Designing a minibinder for a DUF5063 domain-containing protein

The starting design is an 88-residue minibinder set against a DUF5063 domain-containing protein from Bacteroidota. All structures and binding effects here are computed, not measured.

Target: MNELIEIIDVICEFGLYEDLTIDNKEETLEQSLVRLYSYTFELHPKSSESDESNYLDFDKNLFPNVVENVSLNLADFGYYHTVLNANEVSQNVENGIGDAVDDLSDIIYDLLEVKWRIEKNSLADGLWYFQFIFQAHTKEHLINLLNYLLFKK

Starting design: MSLRERLIEELRKKYPDLPEESLAELKAILVKLVARFEIKYEVSLEENPNGKLLVVFRNKRDGETSRISLNAFLRAVYQYWARIRRRR

The binder's second and third helices lie against the target helix carrying W128, Q131, F132, Q135 and A136. Its third strand and the following loop run beside the target loop around H44 to E49. Binder R36, R75, R83 and R87 form salt bridges with acidic target residues. Mutations always refer to the binder, and each variant is built on the running best, initially this design.

Q: Would the Y41F variant bind the target less well than the running best?

A: No, it is predicted to bind better and becomes the running best. In the binder's first strand, tyrosine rests against target Q135, whereas phenylalanine rests against Q131. Binder R61 also gains a hydrogen bond to the target backbone. Removing the hydroxyl may let the ring settle more comfortably.

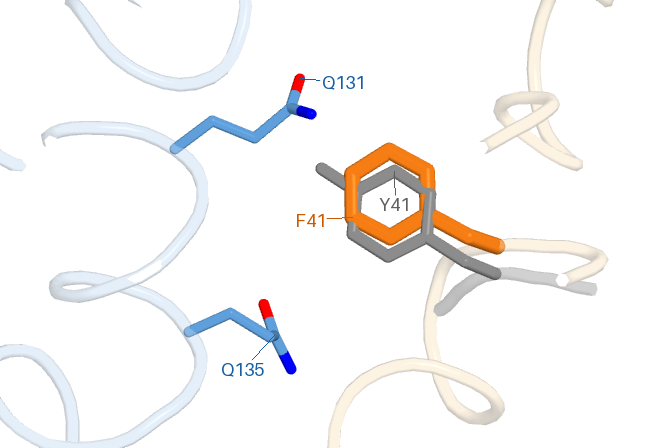
Y41F with target Q131 and Q135, showing the old side chain in gray, the new in orange and target residues in blue. Dashes in these pictures mark polar contacts in a single prediction; some don't hold up in repeat predictions, and the text doesn't count them.

Q: Does F57H/I68E/R83K make this a weaker binder?

A: Yes, far weaker in the prediction, so it is discarded. Beforehand, binder F57 in the second strand grazes target W128 and Q131, loop residue I68 lies against W128, and R83 in the third helix pairs with target D110 and H137. Afterward, the complex cannot be modelled reliably. Placing polar groups beside the tryptophan may be costly, but no single mutation can be blamed.

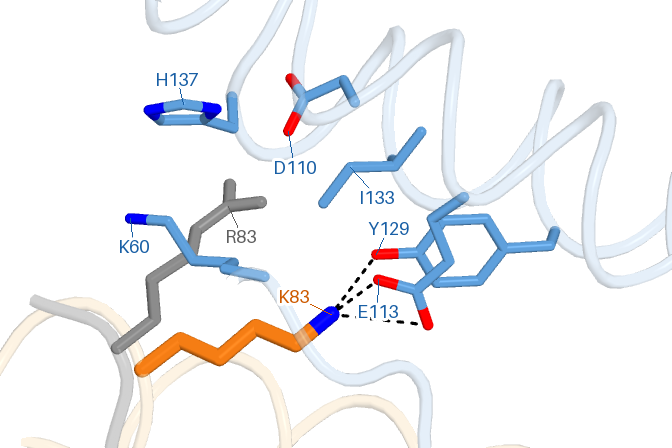
R83K with target K60, D110, E113, Y129, I133 and H137.

Q: Consider I39Q/N71G/R87K. Does it raise, lower, or preserve binding?

A: It raises predicted binding greatly, and all three mutations are kept. Position 39 in the second helix only brushes target Q135 either way. In the third helix, G71 gives up a faint contact with target E52, and K87 retains the salt bridge to D106. Binder F37 and K40 regain packing against target A136 and Q135, respectively, but these modest changes do not explain so large a gain.

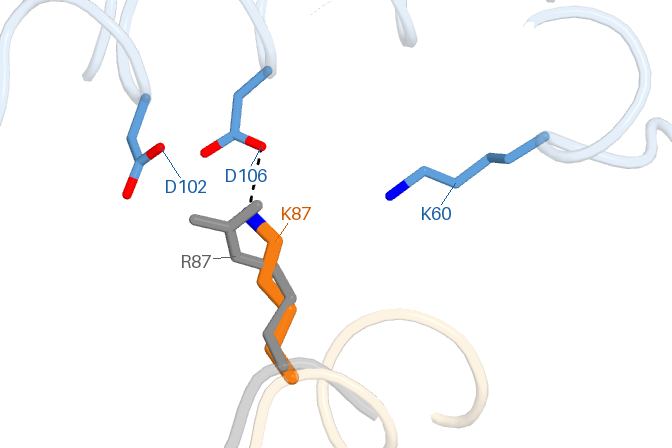
R87K with target K60, D102 and D106.

Q: Is binding diminished in the Q39N/R67F/I68M variant?

A: Yes, predicted binding is sharply diminished, and the running best stands. Binder N39 loses the light touch on target Q135. In the loop, F67 keeps the backbone hydrogen bonds to target S47 and S48, and M68 still meets W128. Farther away, binder R36 and F37 lose packing against target A136, and R36 loses its bond to Q135, suggesting a loosened second helix.

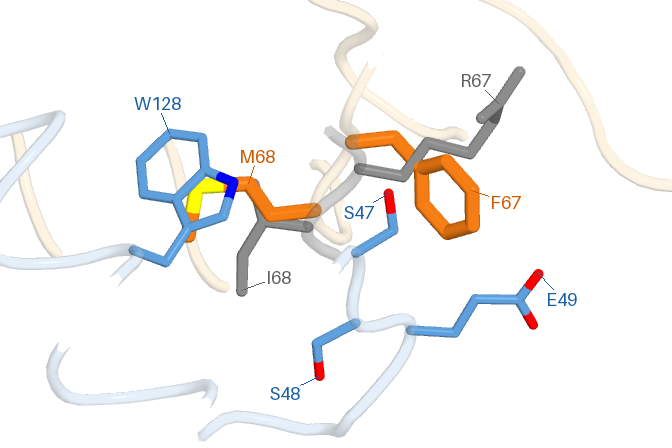
R67F/I68M with target S47, S48, E49 and W128.

Q: Could R36K/I84E weaken the interaction?

A: Unlikely; it is predicted to strengthen it, and both mutations carry forward. Lysine at 36, in the second helix, preserves arginine's hydrogen bonds to target Q135 and A136 and its salt bridge to E140. In the third helix, E84 grazes target H137 where isoleucine had no lasting contact, and binder Q79 recovers a hydrogen bond to target R117. Which mutation helps is unresolved.

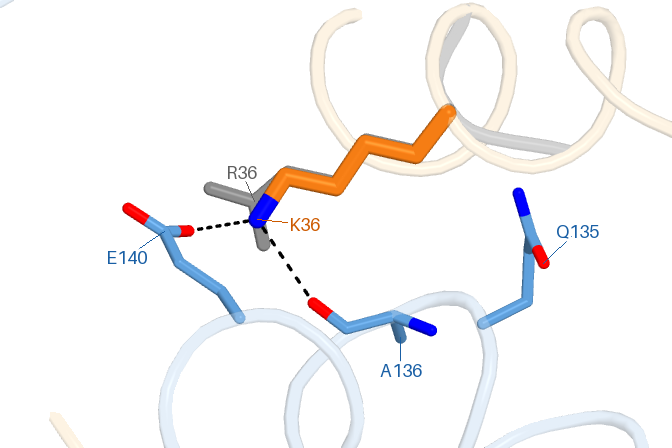
R36K with target Q135, A136 and E140.

Q: Assume K40R/R67K/A72L were introduced. Is binding predicted to drop?

A: No, it is predicted to stay about level, so the running best is unchanged. Binder L72, in the third helix, covers target S50 to E52 and Y55, well beyond alanine's reach, and K67 retains the loop's backbone bonds. R40, in the second helix, adds a bond to target T40 but leaves Q135 and approaches the like-charged K139. Gains and penalties may cancel.

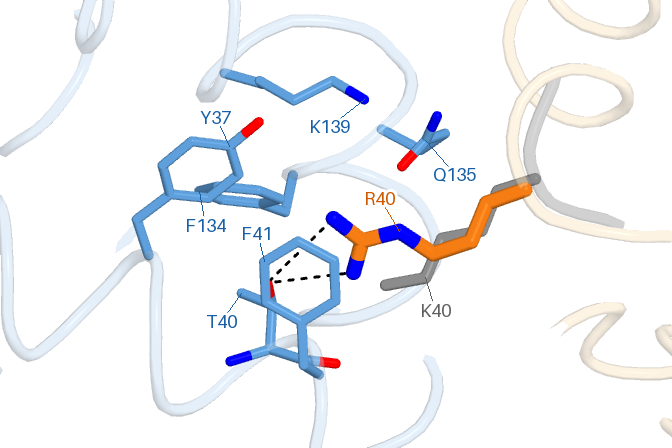
K40R with target Y37, T40, F41, F134, Q135 and K139.

Q: Would the K40H/R61W variant bind less well than the running best?

A: Yes, it is predicted to bind less well and is set aside. Binder K40 and loop residue R61 hydrogen-bond to the backbone of target T40 and F41, respectively. H40 bonds to target K139 instead, while W61 merely leans on target F41. Long, flexible donors may suit these backbone groups better than rings do.

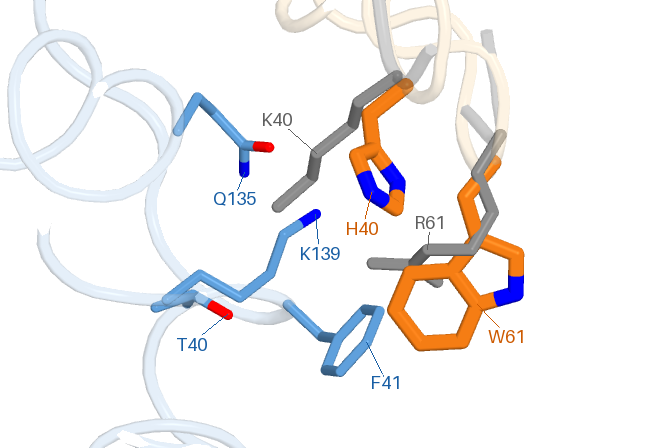
K40H/R61W with target T40, F41, Q135 and K139.

Q: Does F41L make this a weaker binder?

A: Yes, the prediction is much weaker, and phenylalanine stays. Leucine no longer holds contact with target Q131, and binder K40 and R61 both lose their bonds to the target backbone. Since phenylalanine also outperforms tyrosine, this site appears to favor a flat aromatic ring without a polar tip.

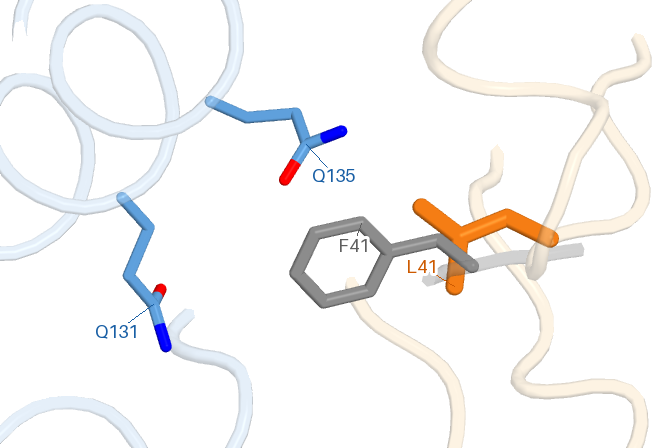
F41L with target Q131 and Q135.

Q: Consider F57H alone. Does it raise, lower, or preserve binding?

A: It lowers predicted binding and is not kept. Histidine packs against target W128 and hydrogen-bonds to it, where phenylalanine only skims it. However, binder K36, F37 and K40 each lose a contact. An added hydrogen bond need not repay the cost of sheltering a polar ring from water, and phenylalanine may also support the binder's core.

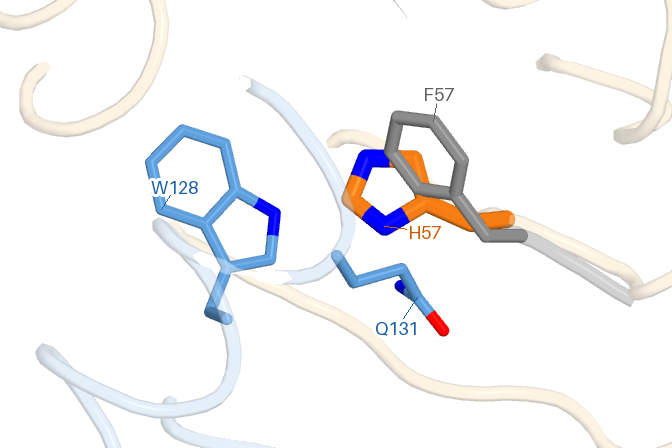
F57H with target W128 and Q131.

Q: Is binding diminished in the K36F variant?

A: Yes, severely according to the prediction, so lysine remains. Binder K36 ties the second helix to target Q135, A136 and E140; with phenylalanine, no trustworthy arrangement emerges. A rigid, uncharged ring cannot pair with E140 as lysine and arginine do, which plausibly explains the loss.

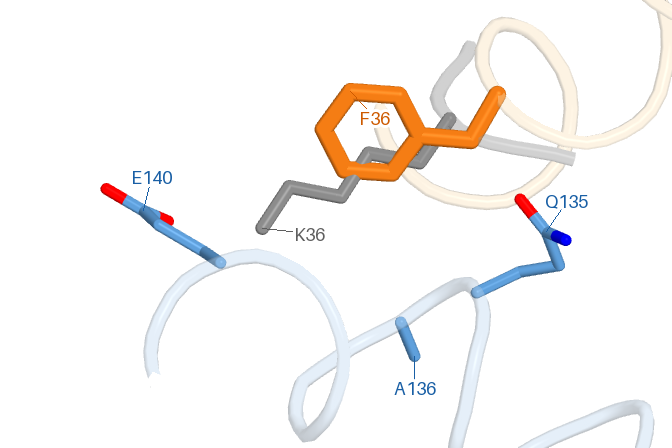
K36F with target Q135, A136 and E140.

Q: Could I68P/A72H/A76D weaken the interaction?

A: Unlikely; it should strengthen it, by prediction, and this becomes the running best. Binder P68 maintains the loop's contact with target W128. H72, replacing an alanine that scarcely reaches target E52, packs against E52, Y55 and W128 and hydrogen-bonds to D125. Nearby in the third helix, D76 keeps alanine's contact with target F132, bonds to W128 and forms a salt bridge with R117, though it sits near the like-charged D125. These polar side chains find partners, which may explain the shared gain.

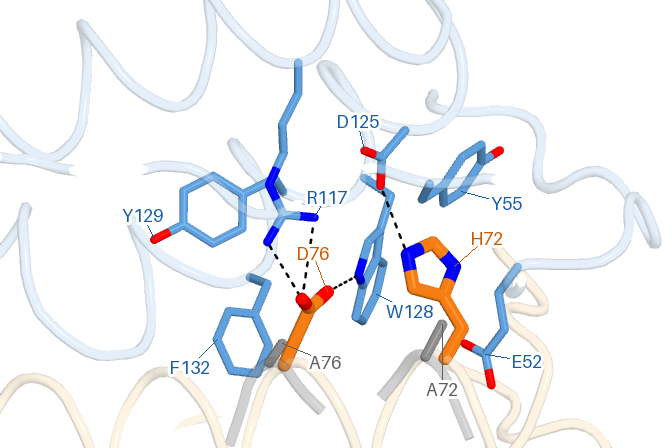
A72H/A76D with target E52, Y55, R117, D125, W128, Y129 and F132.

Q: Assume D17G/Y80L were introduced. Is binding predicted to drop?

A: Yes, it is predicted to drop, and neither mutation is retained. Binder loop position 17 makes no lasting target contact either way. Y80, in the third helix, spans target F132, I133 and H137, whereas leucine just grazes I133 and A136. Lost aromatic coverage is a likely cause, though glycine could also loosen the binder.

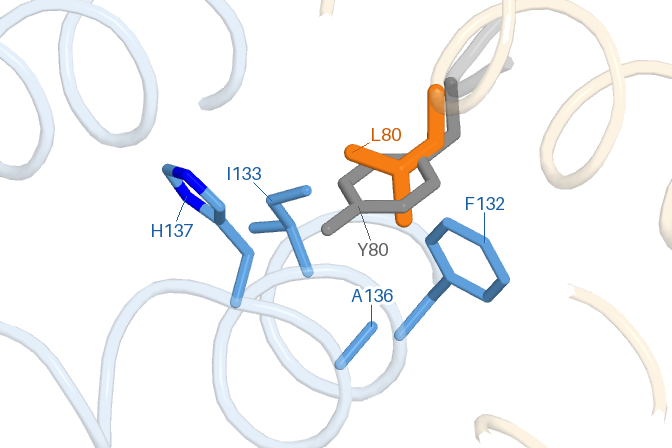
Y80L with target F132, I133, A136 and H137.

Q: Would the L33E/F73M variant bind less well than the running best?

A: No, it is predicted to bind about as well, leaving the running best in place. In the second helix, E33 keeps leucine's packing against target F132 and A136 and adds hydrogen bonds to Q135. In the third, M73 keeps phenylalanine's contact with target W128 but loses F132. Binder K36 also leaves target A136, so the changes may offset one another.

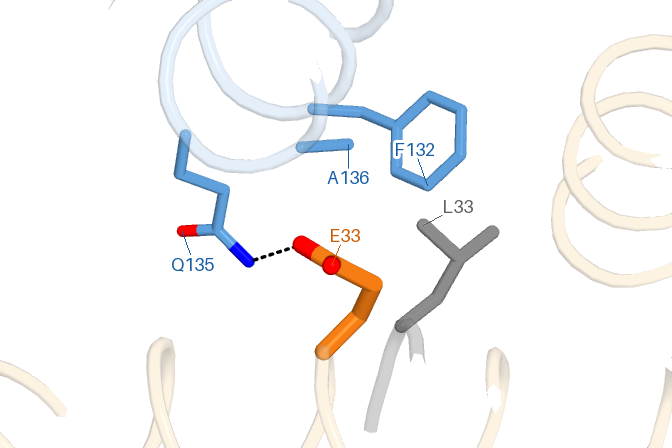
L33E with target F132, Q135 and A136.

Q: Does S22D/F37L/S69P make this a weaker binder?

A: Yes, its predicted binding is far weaker, and it is dropped. Binder position 22 stays clear of the target, L37 in the second helix still meets target F132 and Q135, and loop residue P69 trades a faint contact with E52 for packing against S50. Binder H72 loses its bond to target E52, and Y80 leaves F132. The smaller side chain at 37 or a stiffened loop may disturb the fit, but the contacts do not settle which.

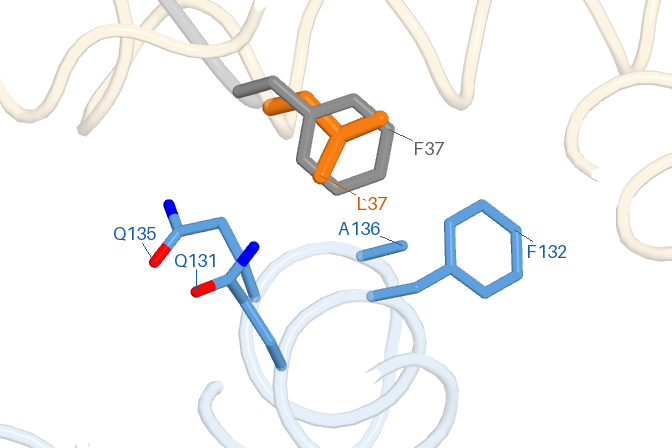
F37L with target Q131, F132, Q135 and A136.

Q: Consider L33V/E64D/V77T. Does it raise, lower, or preserve binding?

A: It lowers predicted binding, so the running best holds. Binder V33 still meets target F132 and A136. In the third strand, the shorter D64 bonds to target H44 but loses the salt bridge to K46. In the third helix, polar T77 largely gives up valine's contact with target F132, and binder Y80 loses it too. Either the lost charge pair or the thinner hydrophobic cover could be responsible.

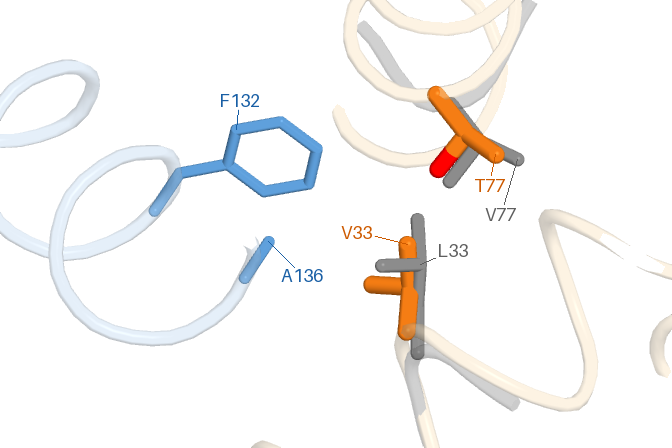
L33V/V77T with target F132 and A136.

The best design overall carries R36K/I39Q/Y41F/I68P/N71G/A72H/A76D/I84E/R87K. It is predicted to bind far better than the start, with a confidently modelled interface.

Final design: MSLRERLIEELRKKYPDLPEESLAELKAILVKLVAKFEQKFEVSLEENPNGKLLVVFRNKRDGETSRPSLGHFLRDVYQYWARERRKR

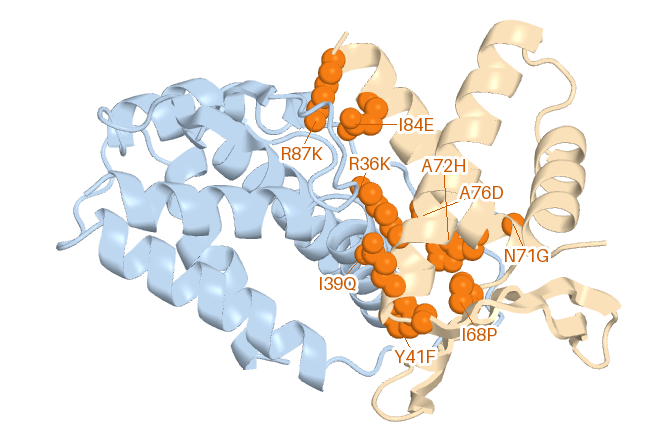
The final complex, with the target pale blue, the binder pale orange and side chains that differ from the start as orange spheres.

For this target, the predictions favor largely hydrophobic cover over target W128 and F132, supplied by binder L33, F37, F57, P68, F73, V77 and Y80, with some latitude at 33 and 73. The clearest single-position preferences are phenylalanine at binder 41, beside target Q131; phenylalanine over histidine at 57; and a flexible positive side chain at 36, facing target E140.

Around that center, the predictions favor polar side chains that reach partners, although the evidence comes from grouped mutations or retained contacts. Binder K40 and R61 bond to the target backbone, while E64, H72 and D76 meet target K46, D125 and R117, respectively. Binder R75, R83 and K87 likewise pair with target D57, D110 and D106. The changes to avoid are a bulky neutral ring at 36, leucine at 41, histidine at 57 and, more tentatively, rings at 40 and 61 or smaller or more polar replacements at 37, 77 and 80.